# Fitting a helical minibinder to a YdhG-like domain

A protein surface that mixes aromatic rings with polar side chains and exposed loop backbone poses an awkward problem: a binder has to cover the rings while replacing the hydrogen bonds that neighbouring groups make with water. The target here, a bacterial YdhG-like domain-containing protein, presents such a surface.

Target sequence: MEEYQNIDEYINQFSGITKERLIGIRALVKEIAPEATEKISYGIPTFYLNGNLVHFAGYKTHIGFYPGAKGVAAFLDDVEGKYKYSKGTIQFPLNEEMPMDLIGKIVSFRTEENRLK

Starting minibinder, 65 residues: QYPGFTKRERRELLLYFVPRVKEYKRNGNIADARRAVEKAEAAVEDLDDEDLGDAVAIAKSILRQ

Computed backbone of the complex, before any changes:
């Protein structure tokens, strides 16, 4: 049973800075990839464009951002030493400013990849 | 291990195991949560699939949180 049916329901469980940041990422992705569709995958907000584009989630101390392994690898110079990361995940701490310019570049890269599929 | 499983069958396994990680964590059952992540990893281990890889990344985030 899916706990949430859509991104609105997911975001509504949060308040404060976490909610603001989830709304911000959602708006940024819609701006960059207006043809992408919204859904919930694996319990979290997902954008789809010829495959999964990005996922994102609110956690206790950070925002989880999931641009896929290629998205992390392509921007490793901007991530390593600044943010905790793994193969397909970057963590953005709630006690720091969100790097919206970097996030936008990663989303644009993934959008271009998926458009060519 | 899931030798011989199709991509569709592996996705079905991930759709089963990933929600279990969250449920087990909520219930304080960390050993079962870890085991569910191991099963999810095993389901993708021999494929280089972007979408299946995302599921494992999410499962690991839930466990580590």
């Amino acid at each position: 049973m899916e706990e949430y049916q859509n991104i609105d329901e997911y975001i509504n469980q949060f308040s404060g800075i976490t909610k603001e940041r989830l709304i911000g990422i959602r708006a940024l992705v819609k701006e960059i990839a207006p043809e992408a569709t919204e859904k919930i995958s694996y319990g979290i907000p997902t954008f789809y464009l010829n495959g999964n584009l990005v996922h994102f989630a609110g956690y206790k101390t950070h925002i989880g951002f999931y641009p896929g392994a290629k998205g992390v690898a392509a921007f490793l110079d901007d991530v390593e030493g600044k943010y905790k990361y793994s193969k397909g995940t970057i963590q953005f701490p709630l006690n720091e400013e969100m790097p919206m310019d970097l996030i936008g570049k990663i989303v644009s890269f993934r959008t271009e990849e998926n458009r060519l599929k | 291990q899931y030798p011989g499983f199709t991509k569709r069958e592996r996705r079905e396994l991930l759709l089963y195991f990933v929600p279990r990680v969250k449920e087990y964590k909520r219930n304080g059952n960390i050993a079962d949560a870890r085991r569910a992540v191991e099963k999810a990893e095993a389901a993708v281990e021999d494929l280089d699939d972007e979408d299946l890889g995302d599921a494992v990344a999410i499962a690991k985030s839930i466990l580590r949180q």

Nothing here is measured; every structure and outcome is a computed prediction.

Initially, the binder's third helix lies across target Y42, I44, H55, Y59 and Y66, while its first helix forms salt bridges with target E3. Each round modifies the working design, the best so far. Target residues are always labelled as such; all others belong to the binder.

## Round 1: R26->K and A57->I

The model suggests that R26->K with A57->I leaves affinity higher than before. In helix 1, K26 gives up the arginine's salt bridge to target E3. In helix 3, position 57 trades contact with target Y66 for target G88, while D54 and R64 gain hydrogen bonds to target N52 and S86, respectively. The larger isoleucine may seat the helix better, although neither edit is tested alone. Both carry forward.

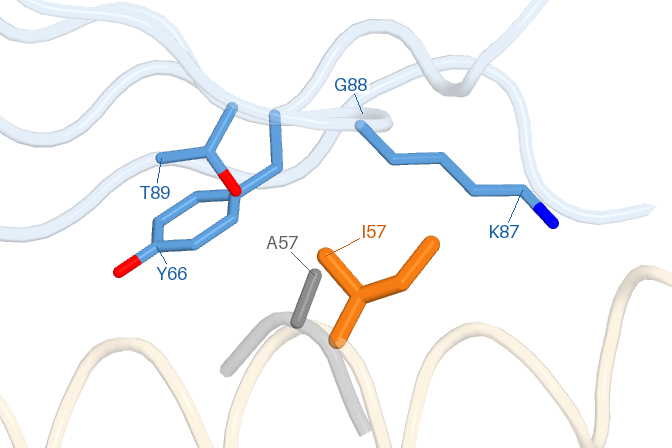
A57->I near target Y66, G88 and T89, with the old side chain gray, the new one orange and target residues blue. Throughout, dashed lines are the polar contacts of just the one model drawn; a bond that most other predictions lack is treated as absent in the text.

## Round 2: D54->N and I57->V

With D54->N and I57->V, predicted binding deteriorates sharply relative to the working design. Beforehand, D54 hydrogen-bonds to target N52 and H55, and I57 rests on target G88. The variant cannot be placed reliably, so whether the lost charge or the shorter side chain matters is unclear. Neither edit is kept.

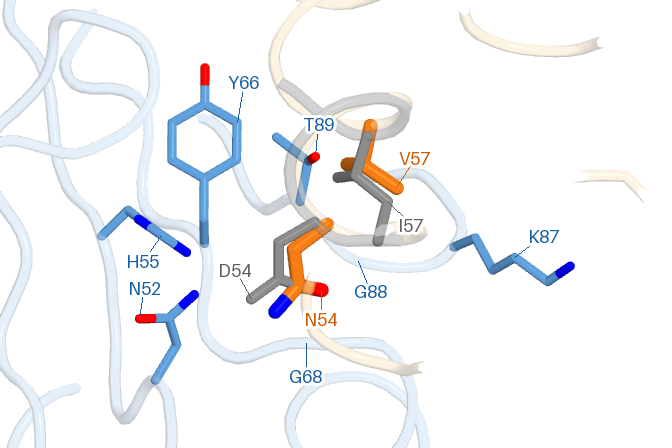
D54->N and I57->V beside target N52, H55 and G88.

## Round 3: E50->D and D54->E

On making E50->D and D54->E, modelled binding goes down a long way. No dependable complex emerges to show what becomes of E50's salt bridges to target K70 and K117, or of D54's hydrogen bonds. Both edits preserve charge, which suggests a problem of side-chain reach. The working design stands.

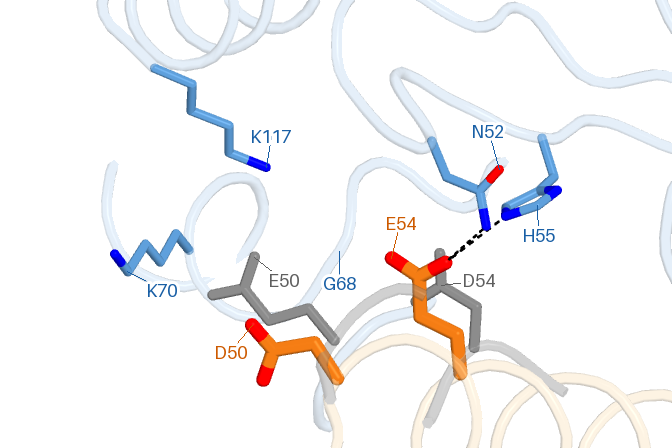
E50->D and D54->E with target N52, H55, K70 and K117.

## Round 4: E50->D and S61->D

The E50->D, S61->D variant is predicted to bind better. D50 loses the salt bridges to target K70 and K117. D61 keeps the serine's hydrogen bond to target Y66, adds one to target Q91 and touches target T89, plausibly because a carboxylate can span more donors than a hydroxyl. Both edits stay. Since D50 is tolerated here, D54->E becomes the likelier culprit in round 3.

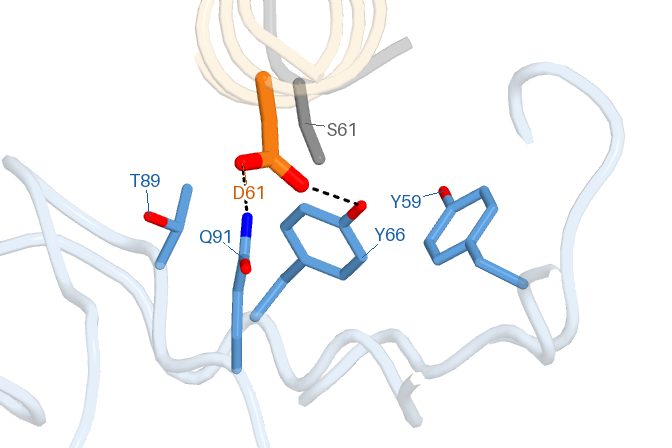
S61->D among target Y66, T89 and Q91.

## Round 5: L13->F and Q65->D

What L13->F and Q65->D do to predicted binding is weaken it. Position 13 has no persistent target contact in either form. At the binder's end, D65 stays against target H62 but exchanges packing on target Y59 for a hydrogen bond to target T61. Farther off, D51 loses backbone-mediated bonds to target N52, which may contribute. Both edits are dropped.

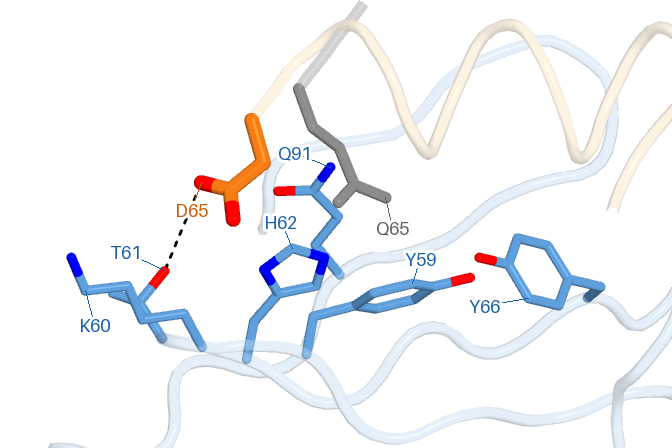
Q65->D near target Y59, T61 and H62.

## Round 6: L14->Q and Q65->L

The computed change in binding for L14->Q with Q65->L is a large decrease. Q14 gains packing and a backbone hydrogen bond with target Y42, which leucine only grazes. However, L65 lets go of target Y59 and H62, and D51 loses contacts with target G51 and N52. The losses apparently outweigh the gain, and the pair is discarded.

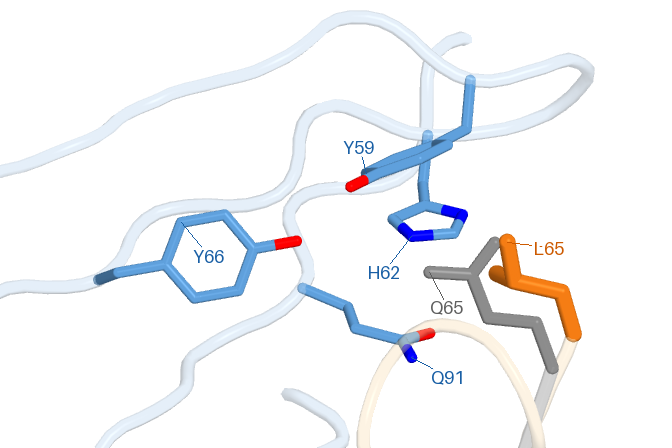
Q65->L with target Y59 and H62.

## Round 7: L52->K and I57->R

The model suggests that L52->K with I57->R leaves affinity far lower. L52 originally brushes target Y42 and I57 lies against target G88; the variant has no convincing placement. Long cationic side chains may disturb the binder's own packing or sit poorly near target K87, but that is conjecture. Neither is retained.

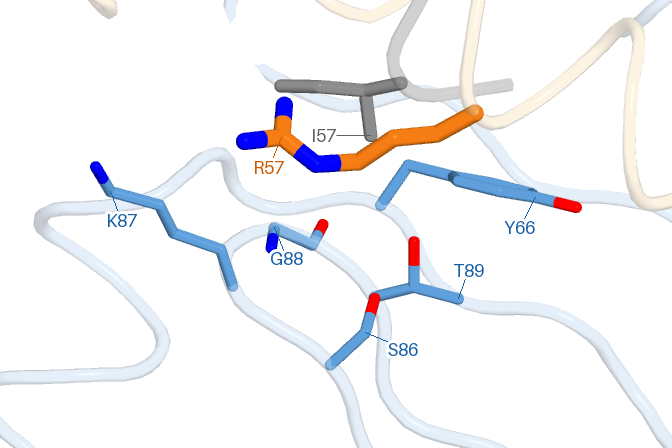
I57->R beside target S86, K87, G88 and T89.

## Round 8: V18->L, A55->F, I57->S and D61->Q

With V18->L, A55->F, I57->S and D61->Q, expected binding deteriorates greatly. The binder shifts, gathering L18, F55 and other residues around target Y42, while position 57 moves from target G88 to target Y66. Q61 touches target Y59 but lacks the aspartate's hydrogen bonds to target Y66 and Q91. Extra packing around one ring seems a poor substitute for that polar anchoring. All four edits are set aside.

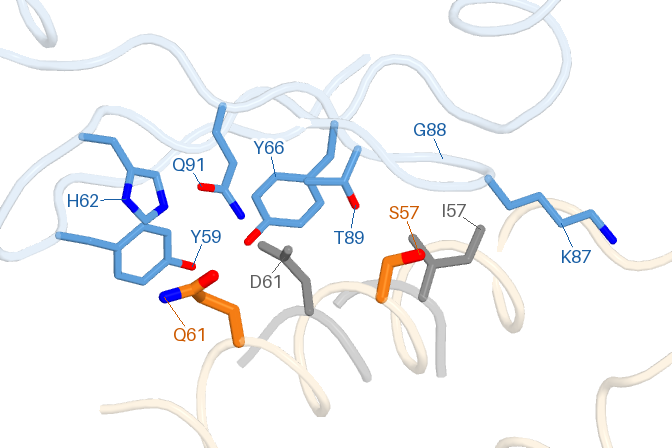
D61->Q and I57->S with target Y59, Y66, G88 and Q91.

## Round 9: D54->L, A55->Q, I57->F and I58->L

After D54->L, A55->Q, I57->F and I58->L, predicted binding goes down steeply. These edits rebuild the middle of the interface, where D54 bonds to target N52 and H55, and I58 nestles among target Y42, I44, H55 and Y66. With no trustworthy arrangement for the variant, lost polarity cannot be separated from altered shape. Nothing carries forward.

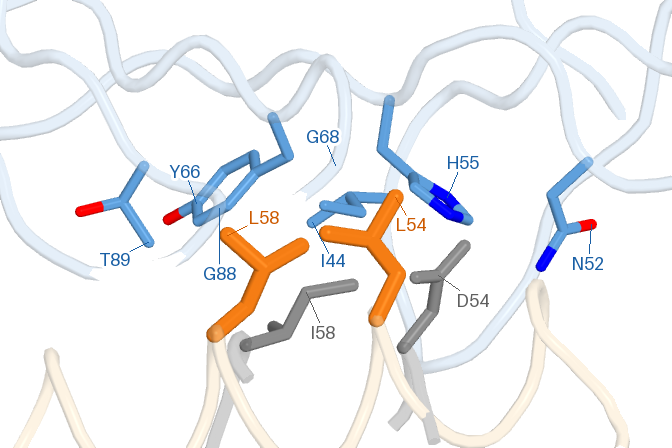
D54->L and I58->L near target I44, N52, H55 and Y66, with the variant laid onto the earlier design's pose.

## Round 10: L14->K, I57->V, D61->S and R64->E

The variant with L14->K, I57->V, D61->S and R64->E is expected to bind worse. S61 still bonds to target Y66 but no longer to target Q91, and V57 only skims target G88, where isoleucine packs. Positions 14 and 64 remain marginal contacts. Reduced reach at 57 and 61 is a reasonable reading, consistent with rounds 1 and 4. The working design is unchanged.

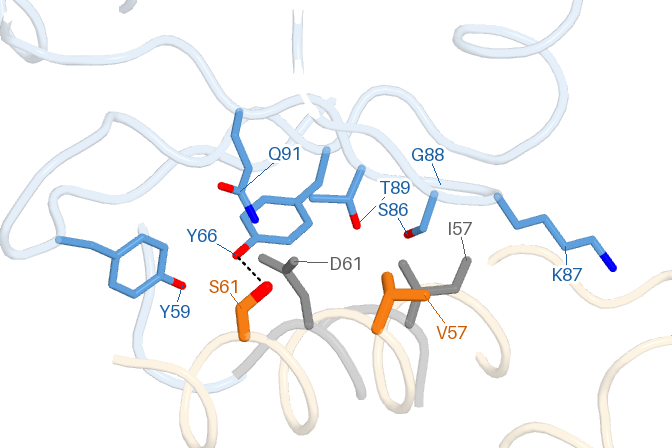
D61->S and I57->V near target Y66, G88, T89 and Q91.

## Round 11: D54->T and Q65->D

What D54->T and Q65->D do to modelled binding is strengthen it. The binder settles into a shifted pose. T54 gives up hydrogen bonds to target N52 and H55 and leans on target Y66, a reasonable partner for its methyl group. D65 leaves target H62, keeps target Y59 and gains backbone-mediated bonds with target K60, while K22 pairs with target E3. Both edits are adopted. Q65->D also appears in the unsuccessful round 5, so its value may depend on the pose.

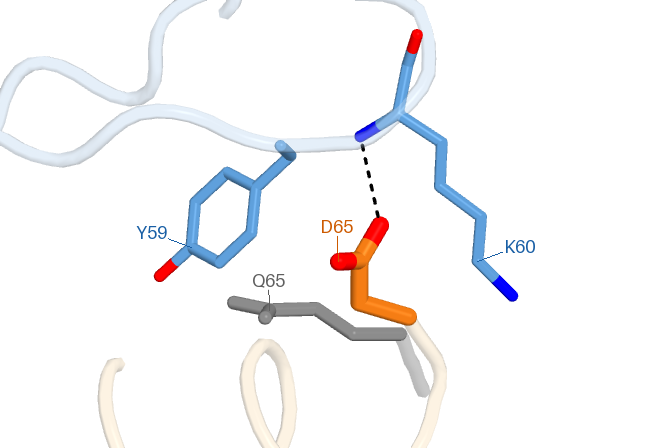
Q65->D beside target Y59 and K60, with the old binder laid onto the new pose.

## Round 12: L14->W and I58->M

The model suggests that L14->W with I58->M leaves affinity much lower. In the working design, L14 has no lasting contact, whereas I58 fits among target Y42, I44, H55 and Y66. The variant finds no reliable docking. Flexible methionine may fill that space poorly, or tryptophan may be too bulky; both are dropped.

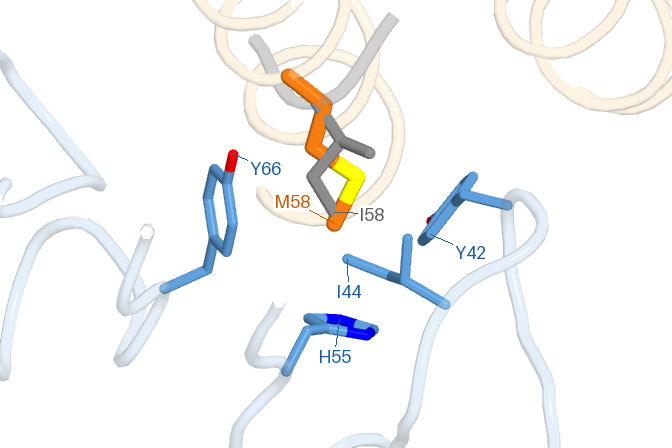
I58->M among target Y42, I44, H55 and Y66.

## Round 13: I57->A and D65->N

With I57->A and D65->N, computed binding deteriorates relative to the working design. Alanine scarcely reaches target T89, which isoleucine contacts, and T54 comes off target Y66. N65 retains target Y59 but loses the bonds with target K60, hinting that a similarly sized amide cannot replace the carboxylate. Neither edit stays.

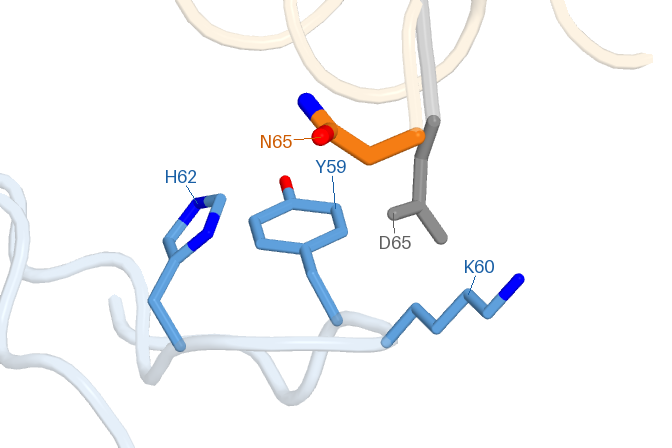
D65->N with target Y59, K60 and H62.

## Round 14: D51->H and I62->L

On making D51->H and I62->L, predicted binding goes down heavily. H51 still touches target N52 but loses the aspartate's hydrogen bonds to target Y42 and N52. Position 62 is peripheral before and after. The missing bonds offer the visible explanation, although leucine could also alter the binder's internal packing. The pair is rejected.

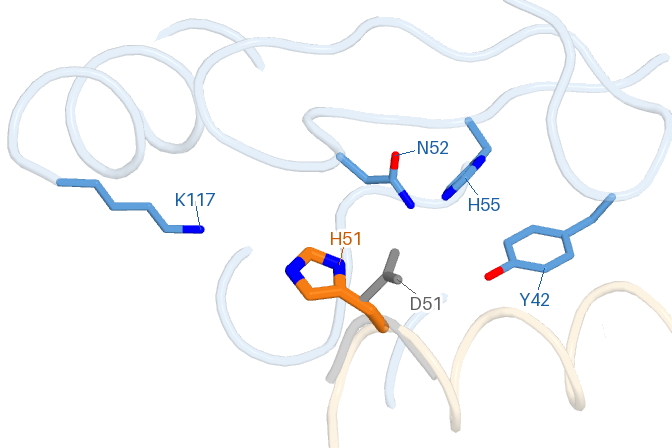
D51->H near target Y42, N52 and H55.

## Round 15: D50->Q and D61->I

The predicted change in binding for D50->Q with D61->I is a large decrease. D50 by now sits against target G68 and A69, and glutamine stays there, bonding to the backbone of target A69 and K70. I61 keeps target Y59 but loses target Y66, whose hydroxyl it cannot hydrogen-bond. That looks the costlier change, though it is not isolated. Both aspartates remain.

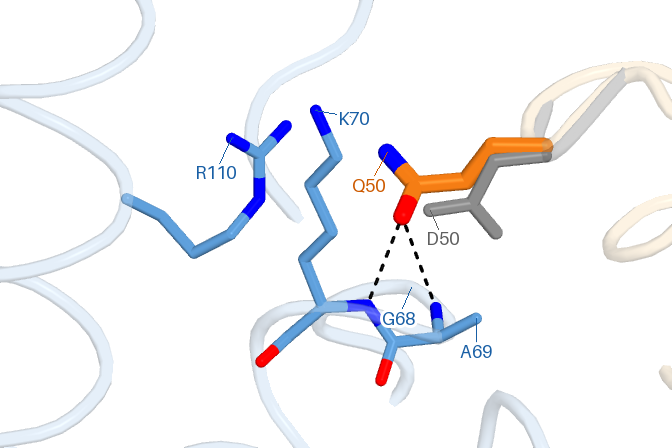
D50->Q beside target G68, A69 and K70.

## Round 16: K39->E, I57->E, I58->V and R64->N

The variant with K39->E, I57->E, I58->V and R64->N is predicted to bind better. Where I57 simply rests on target T89, E57 hydrogen-bonds to target S86 and T89 and to the backbone of target G88 and T89. A loop offering hydroxyls and backbone amides suits a carboxylate well.

The smaller V58 loses target H55 but holds target Y42, I44 and Y66, while L14, D51 and T54 gain contacts with target Y42. Positions 39 and 64 have no stable target contact either way. Glutamate's network is an attractive explanation, but the credit belongs to the set, and all four carry forward.

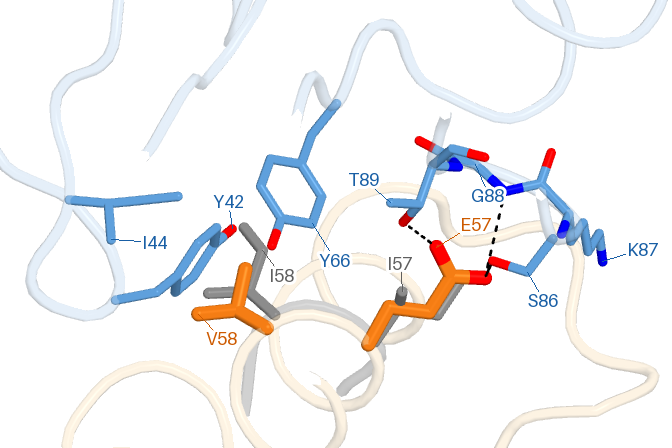
I57->E and I58->V with target Y42, I44, Y66, S86, G88 and T89.

## Round 17: D51->S and I62->M

What D51->S and I62->M do to expected binding is weaken it severely. S51 loses the backbone hydrogen bond to target Y42 and the bond to target N52, while M62 stays at the fringe. P19 gains contact with target Y42 as L14 loses it. This again points toward aspartate at 51, but as in round 14, position 62 changes too. Neither edit is kept.

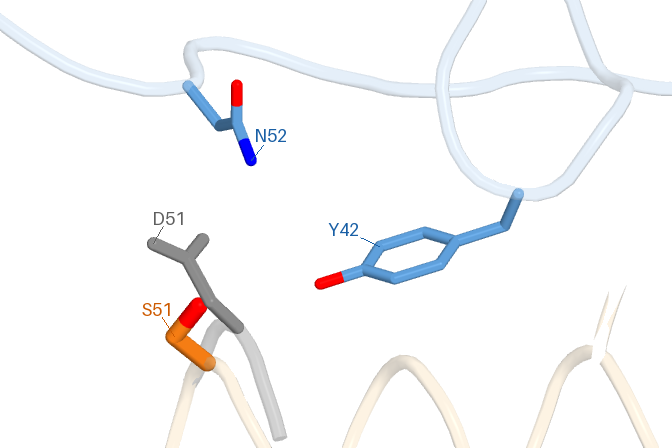
D51->S next to target Y42 and N52.

## Round 18: V44->T, E57->P, V58->I and D65->Q

For V44->T, E57->P, V58->I and D65->Q, the modelled change in binding is a large decrease. Proline touches target T89 but forfeits glutamate's hydrogen bonds and may distort helix 3. Q65 loses target K60, and D50 and D51 also shed bonds. I58 regains target H55, and position 44 remains off the interface. The widespread polar losses probably dominate, and the working design stands.

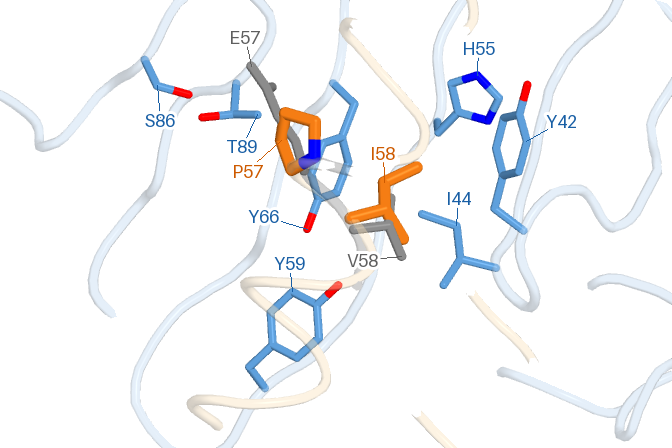
V58->I and E57->P near target Y42, H55, Y66, S86 and T89.

## Round 19: E45->Q and E57->D

The model suggests that E45->Q with E57->D leaves affinity about where it was. The shorter D57 keeps hydrogen bonds to target S86 and T89 and touches target Y66, but misses the loop's backbone. Position 45 loses its backbone bond to target K87 as L47 gains one, and D61 bonds to target Q91. These exchanges may cancel, and the edits are not adopted.

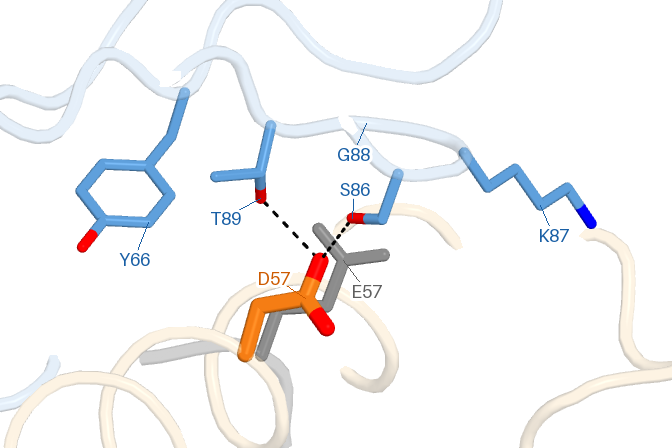
E57->D with target Y66, S86, G88 and T89.

## The resulting design

The best design is that of round 16, predicted to bind far better than the start. It carries R26->K, K39->E, E50->D, D54->T, A57->E, I58->V, S61->D, R64->N and Q65->D.

Final sequence: QYPGFTKRERRELLLYFVPRVKEYKKNGNIADARRAVEEAEAAVEDLDDDDLGTAVEVAKDILND

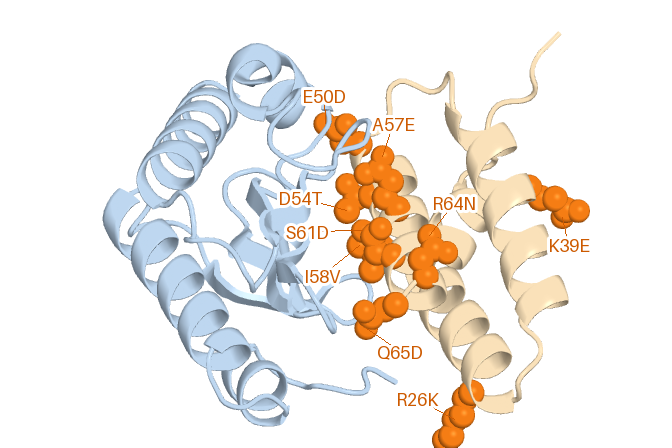
The final complex, with the target pale blue, the binder pale orange and side chains that differ from the start as orange spheres.

## What this target wants from a binder

The predictions favor a helix with a compact centre surrounded by carboxylates, although grouped edits make each positional preference an inference. In the centre, T54, A55 and a beta-branched valine or isoleucine at 58 cover target Y42, I44, H55 and Y66. From helix 1, L14 and V18 add nonpolar contact with target Y42, and K22 pairs with target E3.

The surrounding acids act through hydrogen bonds. The favored arrangement puts D50 at the backbone of target A69, D51 at target Y42 and N52, glutamate or aspartate at 57 against target S86 and T89, D61 at target Y66, and D65 at target K60.

The predictions disfavor variants that remove the carboxylates at 51, 57, 61 or 65, enlarge position 55, place leucine or methionine at 58, or put arginine, phenylalanine or proline at 57. Even conservative swaps deserve caution: variants with asparagine or glutamate at 54 lose a reliable fit, while the favored design has a small threonine there.